The target is a CENP-V/GFA domain-containing protein from bacteria.

Target sequence: MLRGACLCDRVSVEVAGPIEHQPEACHCKMCRKQSGHVLAAVNVRRDALAVGGEQHVRWYRSSDKVERGFCSACGSTLFWKPTIEGYEFTAVAMGLFDGPTGLHLSKHTFVGEKGDYYEITDGLPQSDSY

Starting minibinder sequence: QFFGLSEEELRALVRRARREAPGASAKELARRILRELMPGVHNLSAFEYFARRLEPLVEEAERRARRQ

Modelled complex:
């Protein structure tokens, strides 16, 4: 079970089920603005994700089909969530987890929008877009 | 209903995608359509999830169009 919280501890996350995906780092402009750099997140099943302090989660609709969750008190980046019917996953920011995760970054996405201030040197797969 | 689309709406999208890419595979057409349906959904795993579901619908829509 993975456990984590926002900076101020008002929002907690627990993931109880198997993790079917490895984390991805998204370099798109929206993810960079949301997180302050690159958003590394793992897609987890919504029915395996328990959120404590949900009243402190604020959602920003960044596009027609996506909401982005953050802590209303401390600003921590929490979630990336498609609002498309039938989609079963929510992305949880990797920085929230407190202990060892057993997960490993698997790829970089939307590198065509990468910031100029850093290099990607880990040898992982990269894609400009879909 | 995929993304809340009726069969007629899906067929119209498939016809337009085929006009724009005459030689594309059903997989390629599905991905073109999906980019239109998912603007701002910048997650490869989410995109692939829906692409796998859309491809057979594109195949069927084109098969039915050939019977008319």
């Amino acid at each position: 079970m993975l456990r984590g919280a926002c900076l101020c501890d008002r929002v907690s996350v627990e993931v109880a089920g198997p993790i079917e995906h490895q984390p991805e780092a998204c370099h798109c402009k929206m993810c960079r603005k949301q997180s302050g750099h690159v958003l590394a997140a793992v897609n987890v099943r919504r029915d395996a994700l328990a959120v404590g302090g949900e009243q402190h989660v604020r959602w920003y609709r960044s596009s027609d089909k996506v909401e982005r969750g953050f802590c209303s008190a401390c600003g921590s980046t929490l979630f990336w969530k498609p609002t498309i019917e039938g989609y079963e996953f929510t992305a949880v920011a990797m920085g929230l987890f407190d202990g060892p995760t057993g997960l490993h970054l698997s790829k970089h996405t939307f590198v065509g929008e990468k910031g100029d201030y850093y290099e990607i040197t880990d040898g992982l797969p990269q894609s400009d877009s879909y | 209903q995929f993304f809340g689309l009726s069969e007629e709406e899906l067929r119209a999208l498939v016809r337009r995608a085929r006009r724009e890419a005459p030689g594309a595979s059903a997989k390629e057409l599905a991905r073109r359509i999906l980019r239109e349906l998912m603007p701002g959904v910048h997650n490869l795993s989410a995109f692939e999830y829906f692409a796998r579901r859309l491809e057979p619908l594109v195949e069927e829509a084109e098969r039915r169009a050939r019977r008319q």

Nothing here is measured in a lab: structures and outcomes alike are computed predictions.

## Candidate 1

Q: Does changing binder leucine 44 to valine gain or lose affinity compared with the starting design?

A: Neither; predicted affinity is conserved. Both side chains, in helix 3, rest against target Thr109 and Tyr130, so the smaller hydrophobic group appears sufficient. The starting design remains the parent sequence, the best so far and the basis for the next candidate.

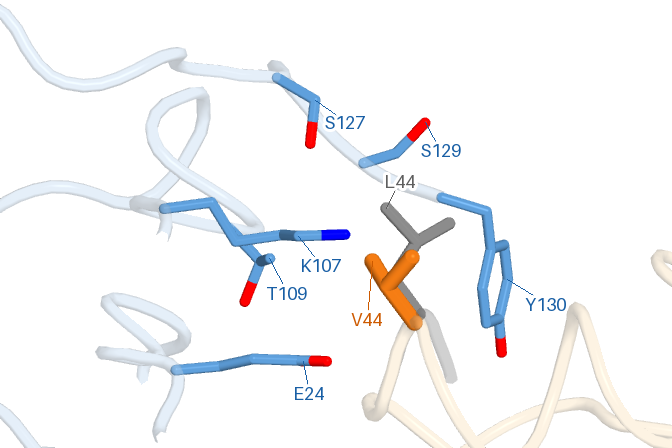
Leucine 44 to valine, with the old side chain gray, the new one orange, and target residues, including Thr109 and Tyr130, blue. Throughout, dashed lines are the polar contacts of just the one model drawn; some don't hold up in repeat predictions, and the text doesn't count them.

## Candidate 2

Q: Were the binder to change methionine 38 to glutamine and phenylalanine 47 to glutamine, how would it fare?

A: It is predicted to fare far worse than the parent sequence. Binder Met38, in helix 2, makes a backbone hydrogen bond to target Tyr130, and binder Phe47, in helix 3, lies against that tyrosine. The candidate cannot be placed reliably on the target. Losing hydrophobic bulk may disturb the interface or the fold, but neither substitution can be blamed alone.

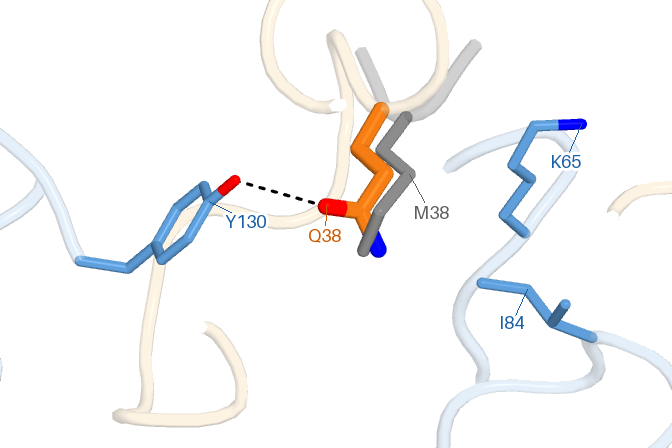
Methionine 38 to glutamine, with target Lys65, Ile84 and Tyr130.

## Candidate 3

Q: In terms of binding, is serine 45 to aspartate an improvement or a regression?

A: Neither; it is modelled on par with the parent sequence, which stays. Binder Ser45, in helix 3, hydrogen-bonds to target Glu24. Aspartate makes a backbone hydrogen bond there, meets target His21 and forms a salt bridge with target Lys107. Repulsion from the nearby Glu24 may cancel those gains.

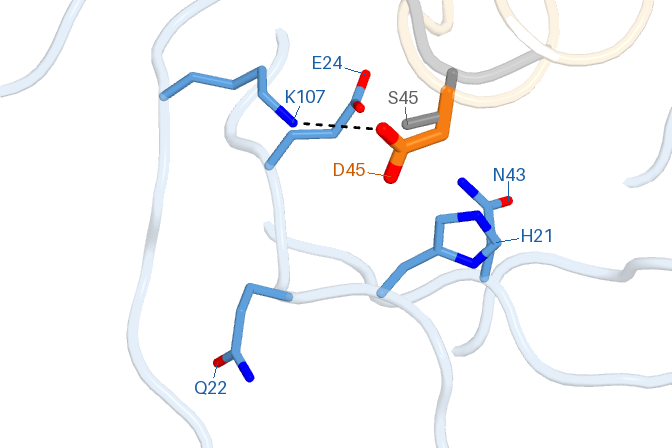
Serine 45 to aspartate, with target His21, Glu24 and Lys107.

## Candidate 4

Q: Is methionine 38 to lysine an upgrade over the parent sequence for binding?

A: No, it is a predicted downgrade, with no dependable placement. Lysine could in principle keep the backbone hydrogen bond to target Tyr130, so that contact does not explain the loss. Methionine's nonpolar side chain may help position binder helix 2.

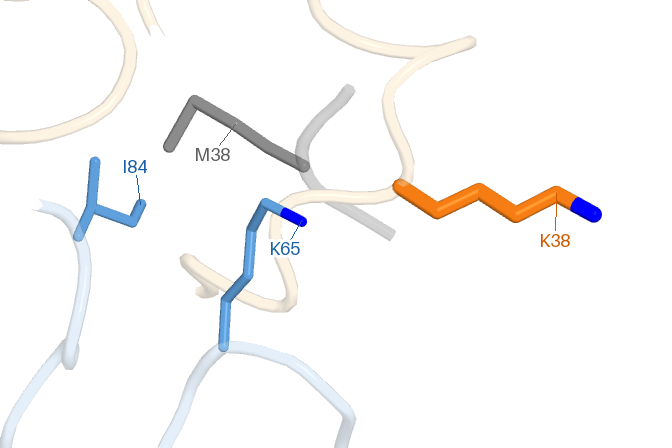
Methionine 38 to lysine, laid onto the earlier design's pose, with target Lys65 and Ile84.

## Candidate 5

Q: Does the phenylalanine 3 to leucine candidate gain or lose affinity?

A: Neither; computed affinity holds, and the parent sequence stays. From a binder loop, Phe3 leans on target Lys65 and Ile84. Leucine only grazes Ile84, while binder Leu44 picks up target Lys107. The aromatic ring seems dispensable.

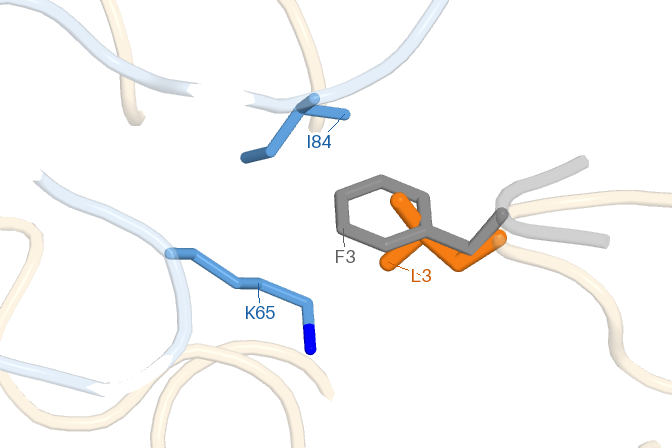
Phenylalanine 3 to leucine, with target Lys65 and Ile84.

## Candidate 6

Q: Were the binder to carry valine 41 to tyrosine, how would it fare?

A: Worse than the parent sequence, the prediction says. This loop valine nestles among target Lys65, Val66 and Trp80, with a backbone hydrogen bond to target Tyr130. The candidate's position is uncertain; a large ring may not fit where compact valine does.

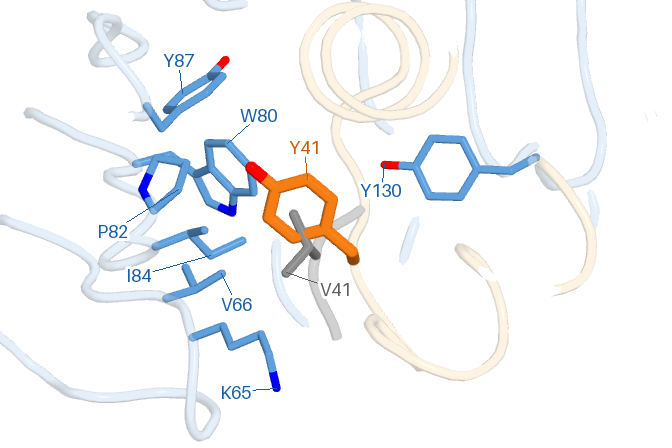
Valine 41 to tyrosine, with target Lys65, Val66, Trp80 and Tyr130.

## Candidate 7

Q: For binding, is histidine 42 to leucine an improvement or a regression?

A: A predicted regression. Binder His42, in the same loop, sits against target Cys28, Met30 and Phe110. Leucine might seem suited to these nonpolar neighbours, yet no trustworthy complex emerges. Histidine's flat shape or its polar nitrogens may matter.

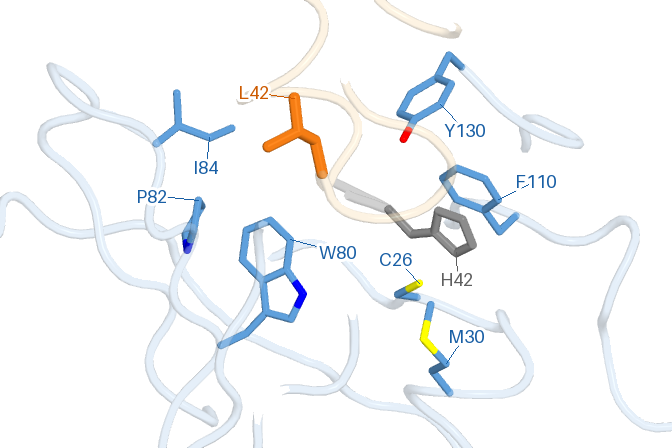
Histidine 42 to leucine, laid onto the earlier design's pose, with target Met30, Phe110 and Tyr130.

## Candidate 8

Q: Is histidine 42 to glutamine an upgrade for binding?

A: No, it is a modelled downgrade, again without a reliable placement. Glutamine offers polarity but no ring to set against target Met30 and Phe110. Taken with the leucine result, this suggests that the ring itself is useful.

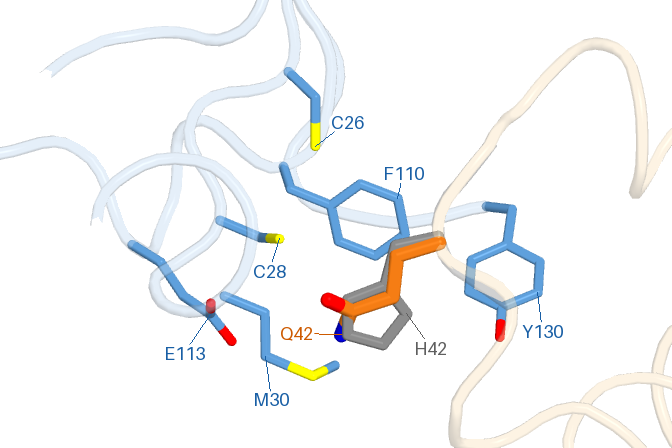
Histidine 42 to glutamine, with target Cys28, Met30 and Phe110.

## Candidate 9

Q: Does combining valine 41 to isoleucine with serine 45 to alanine gain or lose affinity?

A: It loses predicted affinity, and its arrangement on the target is unresolved. Isoleucine may crowd the site by target Trp80, while alanine lacks serine's hydroxyl for bonding to target Glu24. Either substitution, or both, could be responsible.

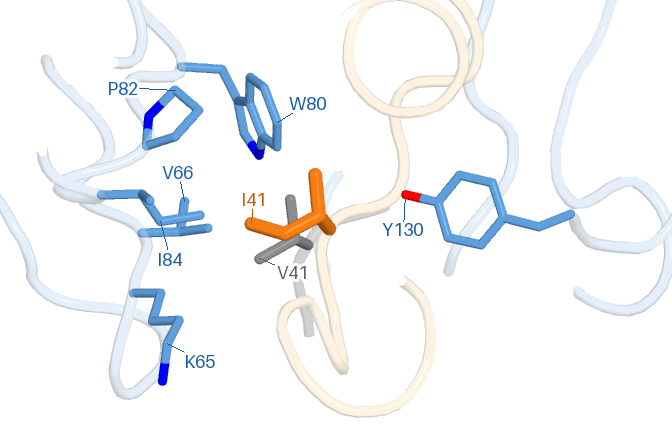
Valine 41 to isoleucine, with target Lys65, Val66 and Trp80.

## Candidate 10

Q: Were the binder to carry phenylalanine 50 to tryptophan, how would it fare?

A: It is expected to fare worse than the parent sequence. Binder Phe50, in helix 3, presses against target Ile84 and Tyr87. Tryptophan's fused rings may be too wide here, though the modelled complex is too uncertain to show it.

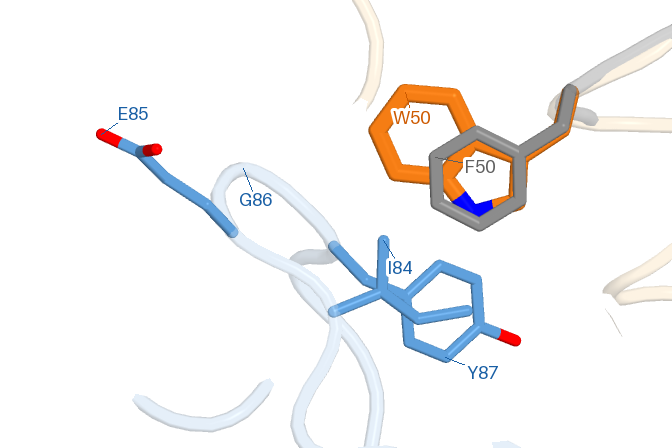
Phenylalanine 50 to tryptophan, with target Ile84 and Tyr87.

## Candidate 11

Q: In terms of binding, is alanine 46 to arginine an improvement or a regression?

A: A computed regression, so the starting design is still the parent sequence. Binder Ala46, in helix 3, touches target Trp80 and Tyr87. With arginine no clear placement is found; a long, charged side chain probably suits this aromatic patch poorly.

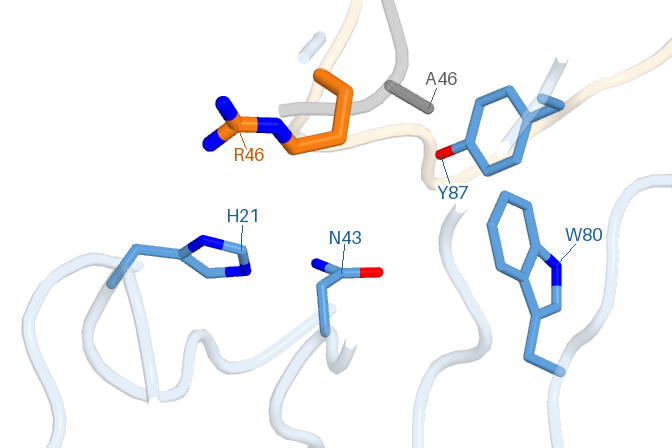
Alanine 46 to arginine, with target His21, Asn43, Trp80 and Tyr87.

## Candidate 12

Q: Is proline 39 to glutamate an upgrade for binding?

A: Yes, it is a predicted upgrade and becomes the parent sequence. This loop proline only brushes target Ser63, and glutamate only brushes target Asp64, while binder Ala46 loses contact with target Trp80. The contacts do not explain the gain. Removing proline's backbone constraint may let the loop settle differently.

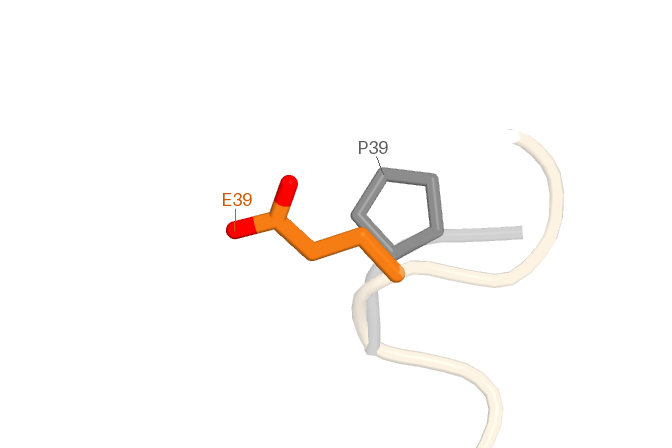
Proline 39 to glutamate, with no target residue close enough to be drawn.

## Candidate 13

Q: Does the alanine 46 to isoleucine candidate gain or lose affinity against this parent sequence?

A: It gains predicted affinity and is carried forward. Alanine meets only target Tyr87, whereas isoleucine also reaches target His21, Asn43 and Phe89. It appears to fill spare room with nonpolar bulk, without arginine's length or charge.

Elsewhere, binder Arg35 meets target Tyr130, binder Glu36 gains a backbone hydrogen bond to target Lys65, and binder Val41 trades target Val66 for Pro82. Binder Phe3 and His42 lose target Lys65 and Met30, respectively.

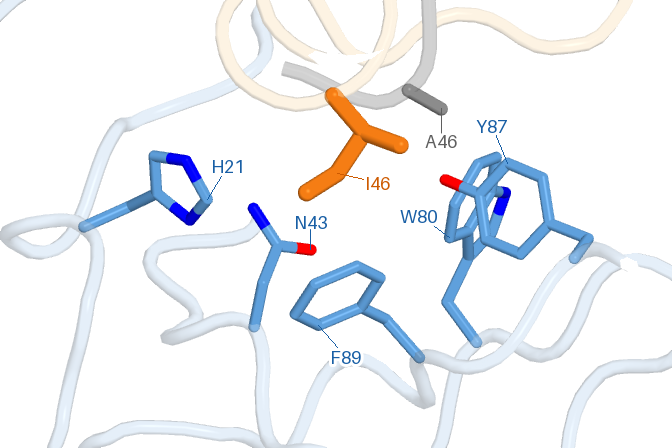
Alanine 46 to isoleucine, with target His21, Asn43, Tyr87 and Phe89.

## Candidate 14

Q: Were the binder to change serine 45 to glutamine and phenylalanine 50 to tyrosine, how would it fare?

A: It is predicted to fare better, and both substitutions join the parent sequence. Serine at this stage touches target His21 and hydrogen-bonds to target Glu24 and Lys107. Glutamine keeps His21 and Glu24, gives up Lys107, and bonds to target Asn43 and the backbone of target Gln22.

Tyrosine retains phenylalanine's contact with target Tyr87 and adds target Glu88, hydrogen-bonding to its backbone and side chain. Binder Phe3 gains target Tyr87, while binder Arg35 and Leu44 lose target Tyr130 and Thr109, respectively. Longer polar reach plausibly helps, but neither substitution is tested alone.

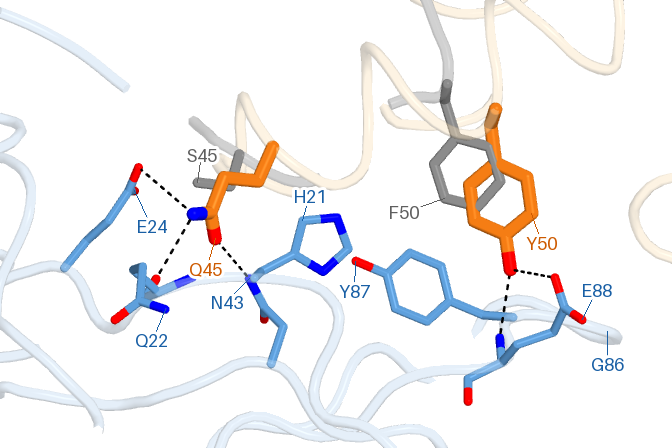
Serine 45 to glutamine and phenylalanine 50 to tyrosine, with target Gln22, Glu24, Asn43, Tyr87 and Glu88.

## Candidate 15

Q: For binding, is tyrosine 49 to glutamate an improvement or a regression?

A: A large predicted regression. Binder Tyr49, in helix 3, hydrogen-bonds to target Arg45 and Glu88 and lies against target Phe89. Glutamate holds no lasting contact, probably because it lacks the ring and the reach. Binder Ile46 gains target His21 and binder Arg53 forms a salt bridge with target Glu88, but these evidently do not compensate.

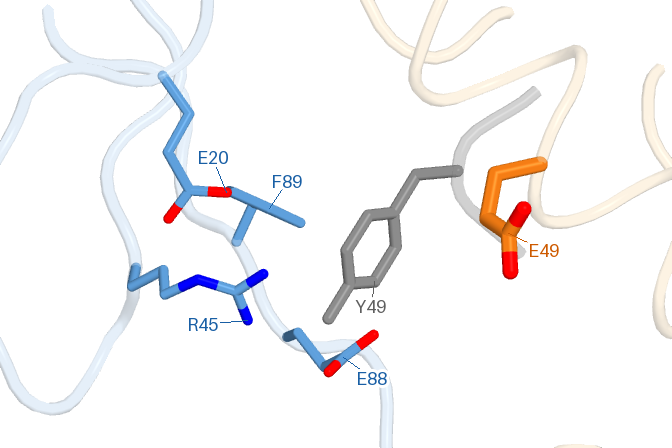
Tyrosine 49 to glutamate, with target Arg45, Glu88 and Phe89.

## Candidate 16

Q: Is glutamate 39 to aspartate an upgrade for binding?

A: No, it is a predicted sideways move, and glutamate stays. Both acidic residues merely skim target Lys65. This fits the idea that losing proline, or adding negative charge, matters more in this loop than side-chain length.

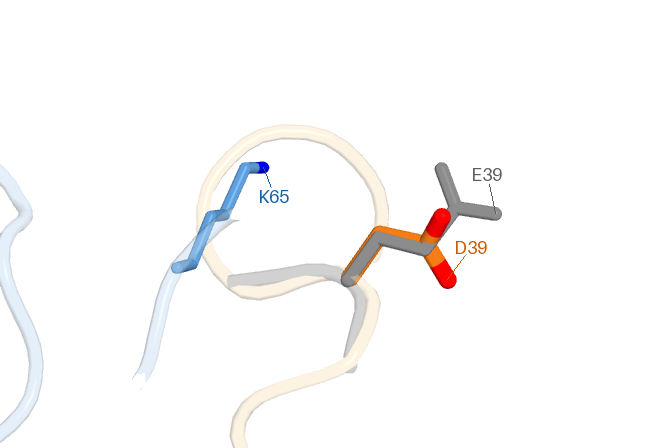
Glutamate 39 to aspartate, with target Lys65.

## What the target wants

The best design overall is candidate 14: QFFGLSEEELRALVRRARREAPGASAKELARRILRELMEGVHNLQIFEYYARRLEPLVEEAERRARRQ

It carries proline 39 to glutamate, serine 45 to glutamine, alanine 46 to isoleucine and phenylalanine 50 to tyrosine. It is predicted to bind far better than the starting design, with a confidently modelled interface.

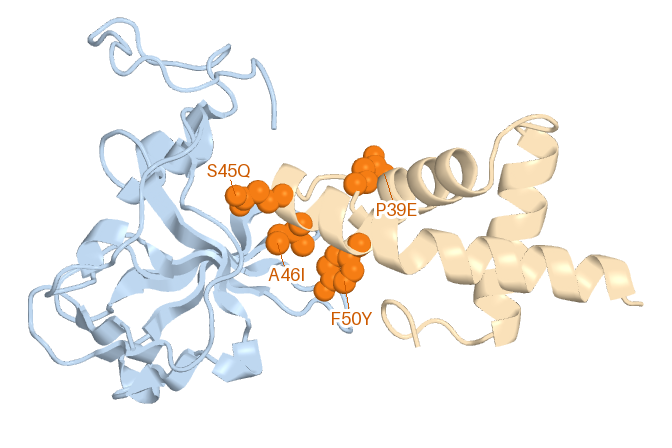
The whole final complex, with the target pale blue, the binder pale orange, and side chains that differ from the start as orange spheres.

The predictions favor an interface carried by the binder's loop at positions 41 to 43 and by helix 3. In the loop, they favor compact Val41 by target Trp80 and the His42 ring by target Phe110. Binder Asn43 hydrogen-bonds to target Asn43 but is never varied.

In the helix, they favor branched, nonpolar Ile46 against target Tyr87 and Phe89, and binder Tyr49 for both packing and hydrogen bonds. Binder Gln45 and Tyr50 are favored as a pair, offering neutral hydrogen-bond donors to target Glu24 and Glu88. Binder position 39 does well with either acidic residue in place of proline, and positions 3 and 44 tolerate the smaller hydrophobic residues tried.

On the binder, the predictions argue against lysine at 38, glutamines at 38 and 47 together, tyrosine at 41, isoleucine at 41 paired with alanine at 45, leucine or glutamine at 42, arginine at 46, glutamate at 49 and tryptophan at 50.